# A minibinder against 5-formyltetrahydrofolate cyclo-ligase

A phenylalanine on a loop is the landmark of this site on 5-formyltetrahydrofolate cyclo-ligase from an Actinomycetota bacterium. Beside that loop runs a target helix that presents leucine and methionine among polar and charged side chains.

Target sequence: MSESKREGHDGKISRMTNTSANERKAQLRKTMRAGRESEFGCGEAHSRGLIEIVARNGFSIISGYEEFDNEPSLAGLRQWCSENGVEVLLPKMVSETELIWLGAKGQTEFSTVELVIMPALAAGRDGSRLGRGKGYFDRAVAGNRAARVVVVHDSELFESVPTEEFDQFASAVVTCGETIHCDGRLN

Starting design, a 63-residue minibinder: MTPEEREARNRAYAAYLEEWAEEDFPPEHQEELRRLIEALRDGSVEDWGEYFMRVLDRAVANR

Here is the predicted structure of the unmutated complex.
Amino acid sequence: MSESKREGHDGKISRMTNTSANERKAQLRKTMRAGRESEFGCGEAHSRGLIEIVARNGFSIISGYEEFDNEPSLAGLRQWCSENGVEVLLPKMVSETELIWLGAKGQTEFSTVELVIMPALAAGRDGSRLGRGKGYFDRAVAGNRAARVVVVHDSELFESVPTEEFDQFASAVVTCGETIHCDGRLN
Amino acid sequence: MTPEEREARNRAYAAYLEEWAEEDFPPEHQEELRRLIEALRDGSVEDWGEYFMRVLDRAVANR
């Protein structure tokens, strides 16, 4: 290879090794976004799968997301958590790169969370996931001991999705039709 | 999901893939992509995702 490392100012060979992965991610994101607008809800099925995980594992503090752009609903889960004394933290963007987490009493330390429920555009049966590309959840969970669950529509589940080194894998994937346990961490 | 909901979703995927086919998809793989688009439109592919992932891999890896 006679290619010079034009990006070498920061010592990054990673651009050359990451180009195919970045292109795969970008195209998959565009494809999934196109289909997401036509996805239809499945009533309470996502919430039933999530409730089963929370209840079987005895979690008391979890984090969720506020549904955006036809993301799977967590409404049933939130209602169940309220009725059963499980605190749900929701993210709030305070900058392009930073979130805070809000519980019933205001800002709460993310380190207290036992289960992170994450949105995604696509997920793999191996626990891989493809987010919207901003990295908020990946940064939040890095170094955190909380278990991770990703929620997608049935058509957004693959055997695997493109990932890069250090991408955070999920312990389970919940769709309308099934819950996939990826690594045995959850009951 | 009803058959009608599946058809609507498949049409949305097919429309996006048609745009990609016309913009910058590698010529040597165009026939494969077009077959997937037709299968989405006529409902003959139930699990399109694995088919699409193979097409995507060829398009990206060969560039």

All structures and effects on binding described here are computed predictions, not measurements. Each design applies edits to the best binder so far, called the working design. At the start, binder helix 1 lies along the target helix from Q27 to G35, while binder helix 3 reaches from target R24 and L28 to the loop carrying F158.

## Helix 1 and the target's F158 loop

When Y16V, W20Y, E50G and V60I are applied in design 1, contact with the target should weaken greatly. The original side chains all touch the target, with hydrogen bonds from binder Y16 to target Q27 and from binder E50 to the backbone of target E159. The variant cannot be placed reliably, and no single edit can be blamed.

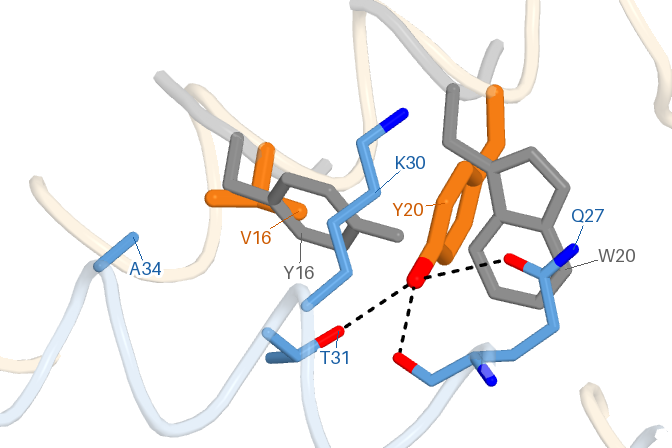
Y16V and W20Y near target Q27, K30, T31 and A34, with old side chains gray, new ones orange and target residues blue. Dashes in these pictures mark polar contacts in a single prediction; some don't hold up in repeat predictions, and the text doesn't count them.

In design 2, R9Y and Y16F leave a weaker predicted binder. Tyrosine cannot reproduce the salt bridge from binder R9 to target E39, and phenylalanine lacks a hydroxyl to offer target Q27. Either loss could matter, though the new pose is too uncertain to tell.

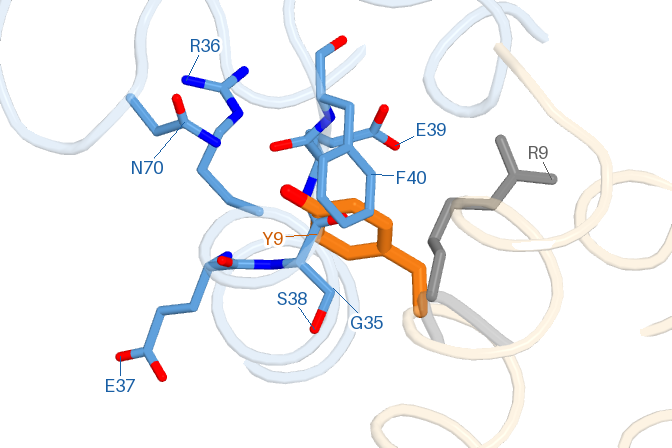
R9Y laid onto the earlier pose, near target G35, S38, E39 and F40.

The Y13W and G49M variant, design 3, should bind far more tightly than the starting design, and it becomes the working design. Binder W13 keeps the tyrosine's packing against target T31, M32 and G35, and trades a hydrogen bond with S155 for one with the T31 backbone. Where glycine only grazes target F158, binder M49 settles against target L28, F158, V161 and P162. The pose shifts, and binder E50 leaves target E159. Filling a nonpolar patch plausibly helps, but the two edits share the credit.

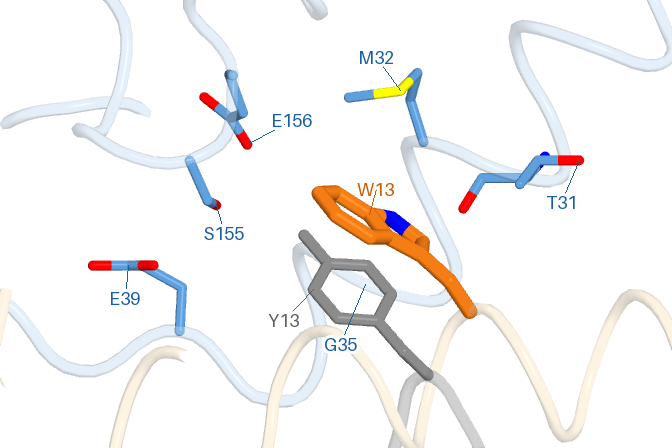
Y13W beside target T31, M32, G35 and S155.

With W20Y alone in design 4, binding should weaken sharply. The tryptophan rests on target Q27, whereas the tyrosine meets target A34 in a shifted pose. The smaller ring may fail to hold helix 1 in register here.

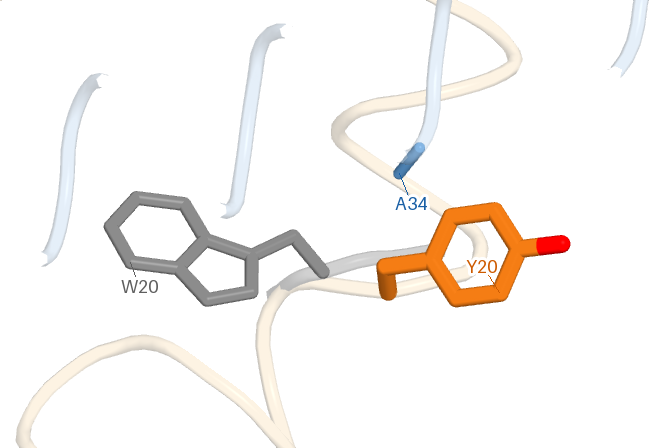
W20Y beside target A34, with the old binder laid onto the new pose.

In design 5, M49S, F52E, A61M and R63Q give a much weaker predicted binder, with no dependable pose. Serine is too short to cover the methionine's patch, and glutamate puts a charge where binder F52 meets target L28. These are likelier causes than the edits at binder positions 61 and 63, which have no stable target contact beforehand.

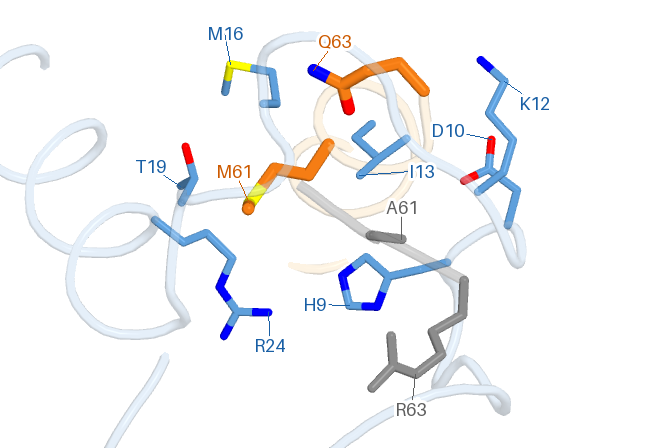
R63Q and A61M laid onto the earlier pose, near target residues including M16, T19 and R24.

The R9N variant, design 6, should bind far less tightly than the working design. Asparagine hydrogen-bonds to target S38, E39 and S155, but the pose moves, and the arginine's salt bridge to E39 and contacts with G35 are gone. Short, neutral contacts apparently do not replace its reach and charge.

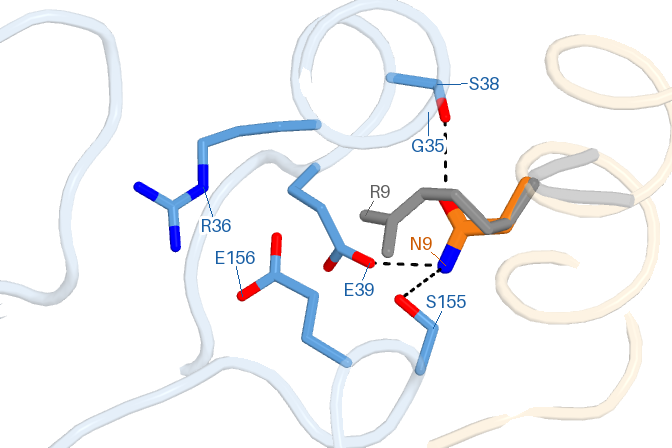
R9N among target G35, S38, E39 and S155.

## The target helix around Q27

When Y16G is applied in design 7, contact with the target should strengthen, and the edit is carried forward. The tyrosine's packing on target K30, T31 and A34 disappears, and the glycine backbone takes over hydrogen bonding to Q27. In the shifted pose, binder A12 meets target A34, binder L17 meets target Q27, and binder E19 pairs with target K30, although binder R9 loses its salt bridge. Glycine usually costs helix stability, but here removing bulk may let the helices sit closer.

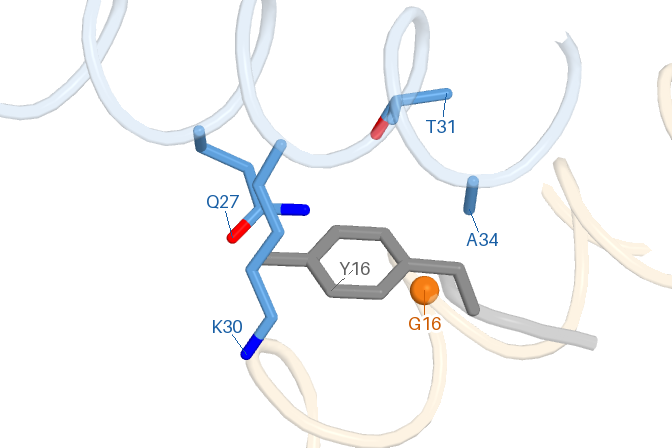
Y16G facing target Q27, K30, T31 and A34.

In design 8, W13Y, W20V, D42S and L56F leave the binder much weaker in prediction. Binder Y13 still lies on target T31, V20 loses the tryptophan's hydrogen bond to target E23, and F56 touches target E23 and R24 instead of R24 and Q27. Binder position 42, on helix 2, makes no lasting contact either way. The backbone bond from binder G16 to target Q27 also goes, suggesting that the edits together disturb the fit of the helices.

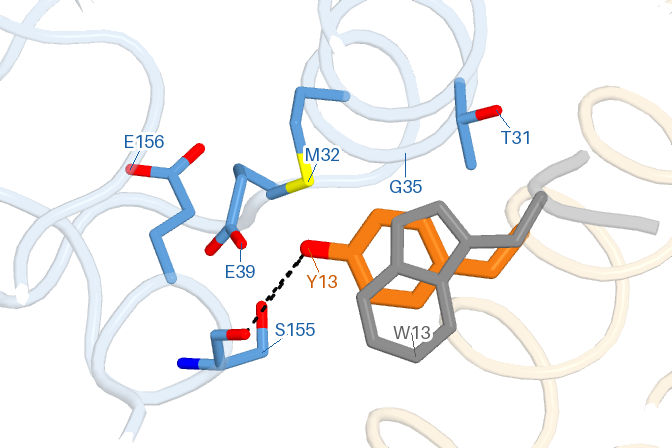
W13Y beside target T31, M32, G35 and S155.

The E5Q and W20Y variant, design 9, should bind much less tightly than the working design. Binder Q5 rests on target F40 just as the glutamate does. Binder Y20 gives up target E23 for a hydrogen bond to the R24 backbone, while binder L17 loses target Q27 and binder F52 loses target L28. The disturbance seems to center on position 20.

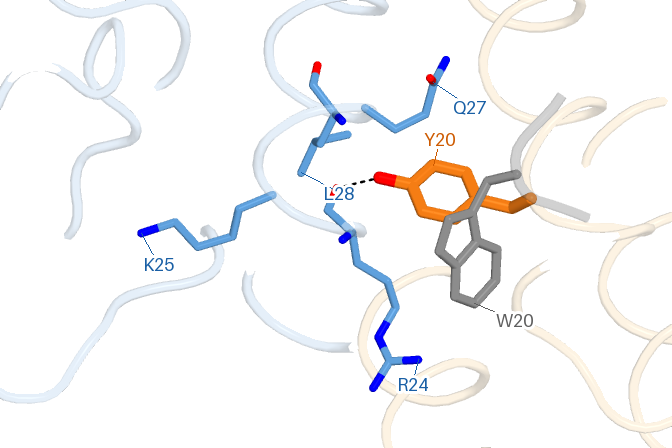
W20Y near target R24, Q27 and L28, with the old binder laid onto the new pose.

Once E5V, L17I, F52I and D57N are made in design 10, binding should fall steeply. Binder V5 meets target S38 instead of F40, and binder I17 only brushes target T31. On helix 3, I52 loses the phenylalanine's packing on target L28 and T31, and neutral N57 loses the salt bridge to target R24. The cost of each change cannot be separated.

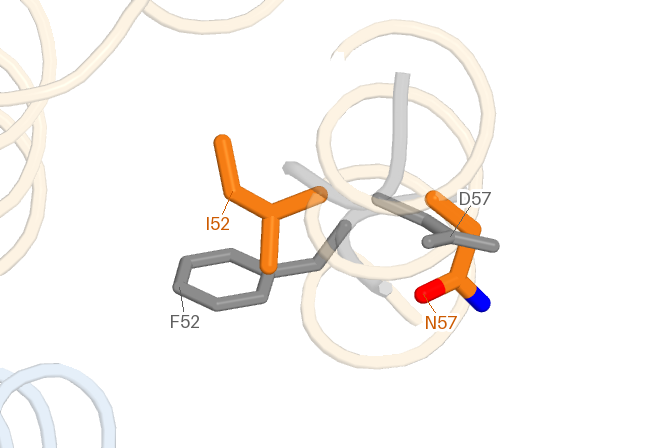
D57N and F52I, with the old binder laid onto the new pose and no target residue close enough to draw.

In design 11, W20Y by itself makes a far weaker predicted binder. Tyrosine lies against target R24 and Q27 but lacks the tryptophan's hydrogen bond to target E23. Binder L17 again loses target Q27, and binder F52 loses target T31. This edit alone could therefore account for design 9.

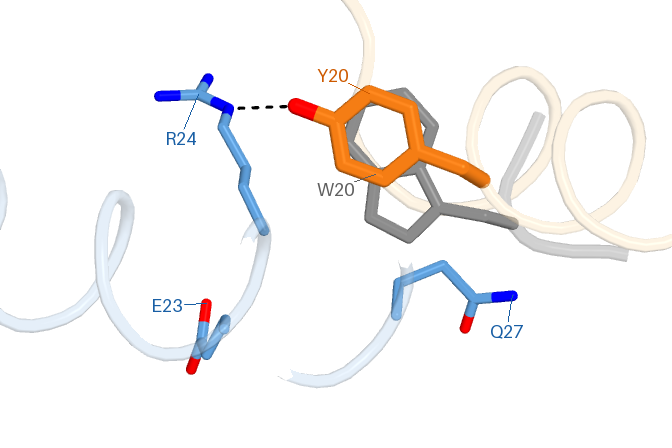
W20Y beside target E23, R24 and Q27.

The E19D, F52K, L56E and R63Y variant, design 12, should bind far less tightly than the working design, and its placement is uncertain. Charges replace the nonpolar side chains that cover target R24, Q27, L28 and T31. The other edits shorten the salt-bridge partner of target K30 and remove that of target E23. Burying charge and disrupting ion pairs may both contribute.

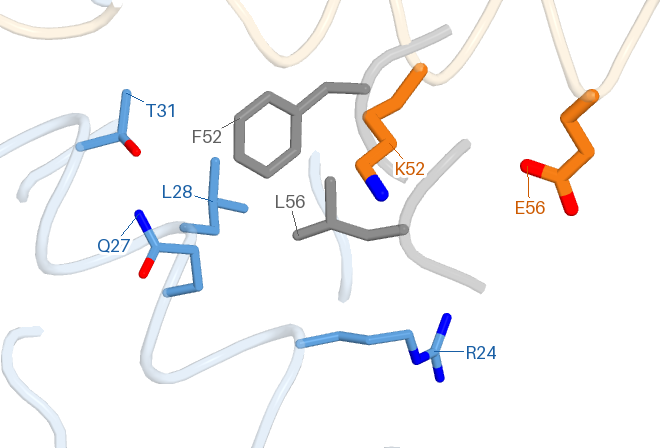
F52K and L56E laid onto the earlier pose, near target R24, Q27, L28 and T31.

When E5Q, L17V, W20Y and F52L are applied in design 13, contact with the target should strengthen, and all four enter the working design. Binder Y20 packs against target R24 and Q27 and hydrogen-bonds to the backbones of target R24 and L28. Binder Q5 stays on target F40, while the smaller V17 and L52 largely withdraw from the target. As the pose shifts, binder E19 trades its salt bridge with target K30 for packing on Q27.

Design 9 carries the same E5Q and W20Y, so the difference lies in L17V, F52L or both. Trimming these side chains may give the tyrosine room to seat itself.

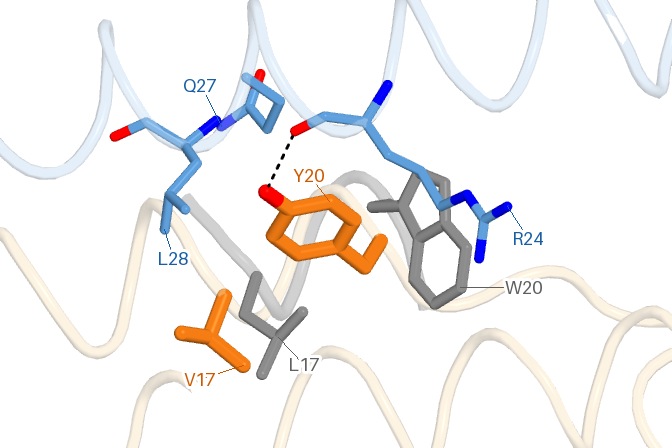
W20Y and L17V near target R24, Q27 and L28, with the old binder laid onto the new pose.

## The target loop from S155 to P162

In design 14, E46D leaves a predicted binder that is about equally good, and the edit is not kept. The glutamate, in the binder loop before helix 3, only skims target F158, and the shorter aspartate has no persistent contact. There seems to be little to lose here.

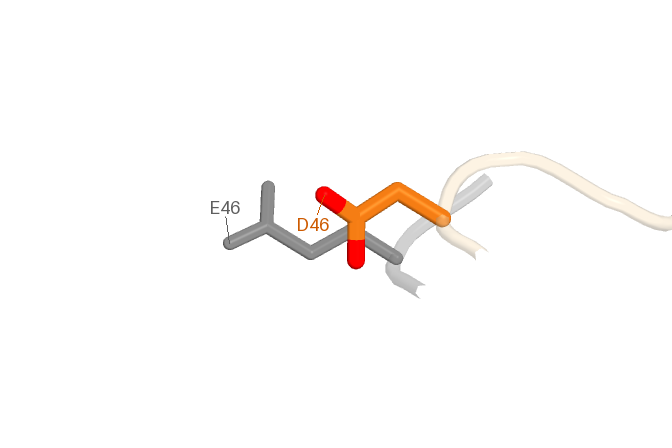
E46D, with no target residue close enough to draw.

The W13A, D47H, M53D and V60Q variant, design 15, should bind much less tightly than the working design, and no trustworthy pose emerges. Alanine removes the ring that covers target T31, M32 and S155, and aspartate brings charge to the spot against target P162. Histidine replaces a hydrogen-bond partner of the target E159 backbone, while binder V60 has no regular contact to give up. Lost nonpolar packing is a plausible cause, though it is not isolated.

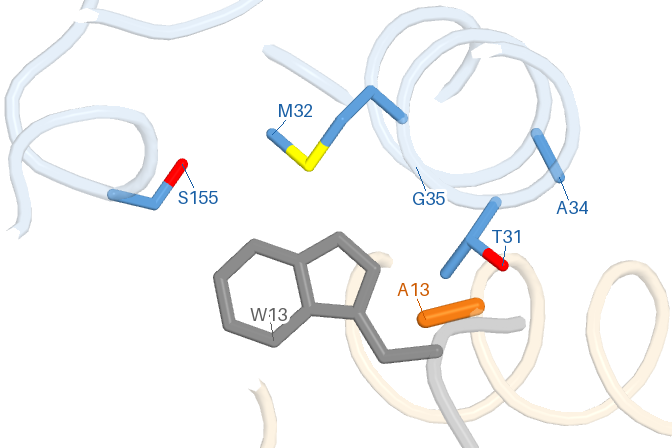
W13A near target T31, M32, G35 and S155.

With E50L in design 16, binding should persist about unchanged, so the working design stays. The glutamate hardly reaches target S160, whereas leucine lies against S160, V161 and P162, and binder E19 regains its salt bridge to target K30. The contacts do not explain why this brings no gain.

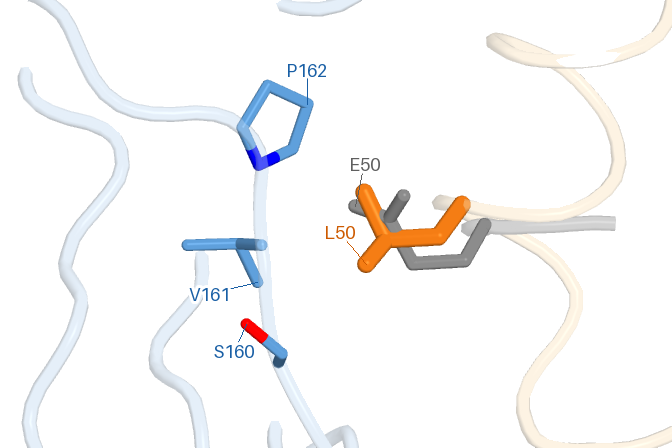
E50L beside target S160, V161 and P162.

In design 17, E50D leaves the predicted affinity much the same and is not carried forward. Aspartate, like glutamate, only grazes target S160. Together with the leucine result, this suggests a tolerant position at the rim.

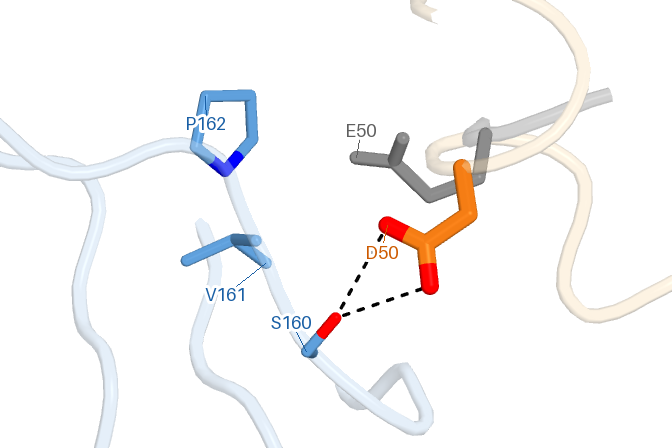
E50D beside target S160, V161 and P162.

## The whole interface

The best design overall is design 13, which is predicted to bind far better than the start and has a confidently modelled interface. It carries E5Q, Y13W, Y16G, L17V, W20Y, G49M and F52L.

Final sequence: MTPEQREARNRAWAAGVEEYAEEDFPPEHQEELRRLIEALRDGSVEDWMEYLMRVLDRAVANR

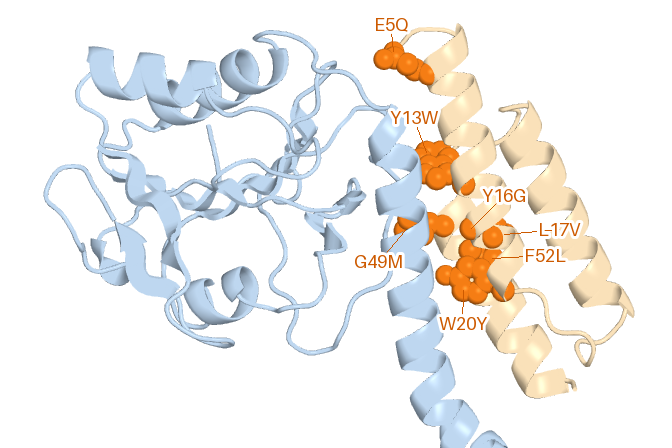
The final complex, with the target pale blue, the binder pale orange and side chains that differ from the start as orange spheres.

The predictions favor a binder that covers the target's nonpolar patch of L28, M32, F158, V161 and P162. Binder W48, M49 and M53 do this from helix 3, and the large ring of W13 covers target T31 and M32 from helix 1. On either side, the favored designs keep a long arginine at binder position 9, near target S155, and set binder L56 and D57 against target R24 for packing and a salt bridge.

Facing target Q27, the predictions prefer glycine to tyrosine at binder position 16 and favor an aromatic residue at 20. Tryptophan suits that position alongside binder L17 and F52, while tyrosine is favored only in the design that also has V17 and L52. Binder positions 46 and 50 tolerate the edits tried. The predictions argue against shortening R9 to asparagine and against making W20Y alone. Less directly, since those edits come in groups, they also argue against shrinking W13 or M49 and against placing charges at binder positions 52, 53 and 56.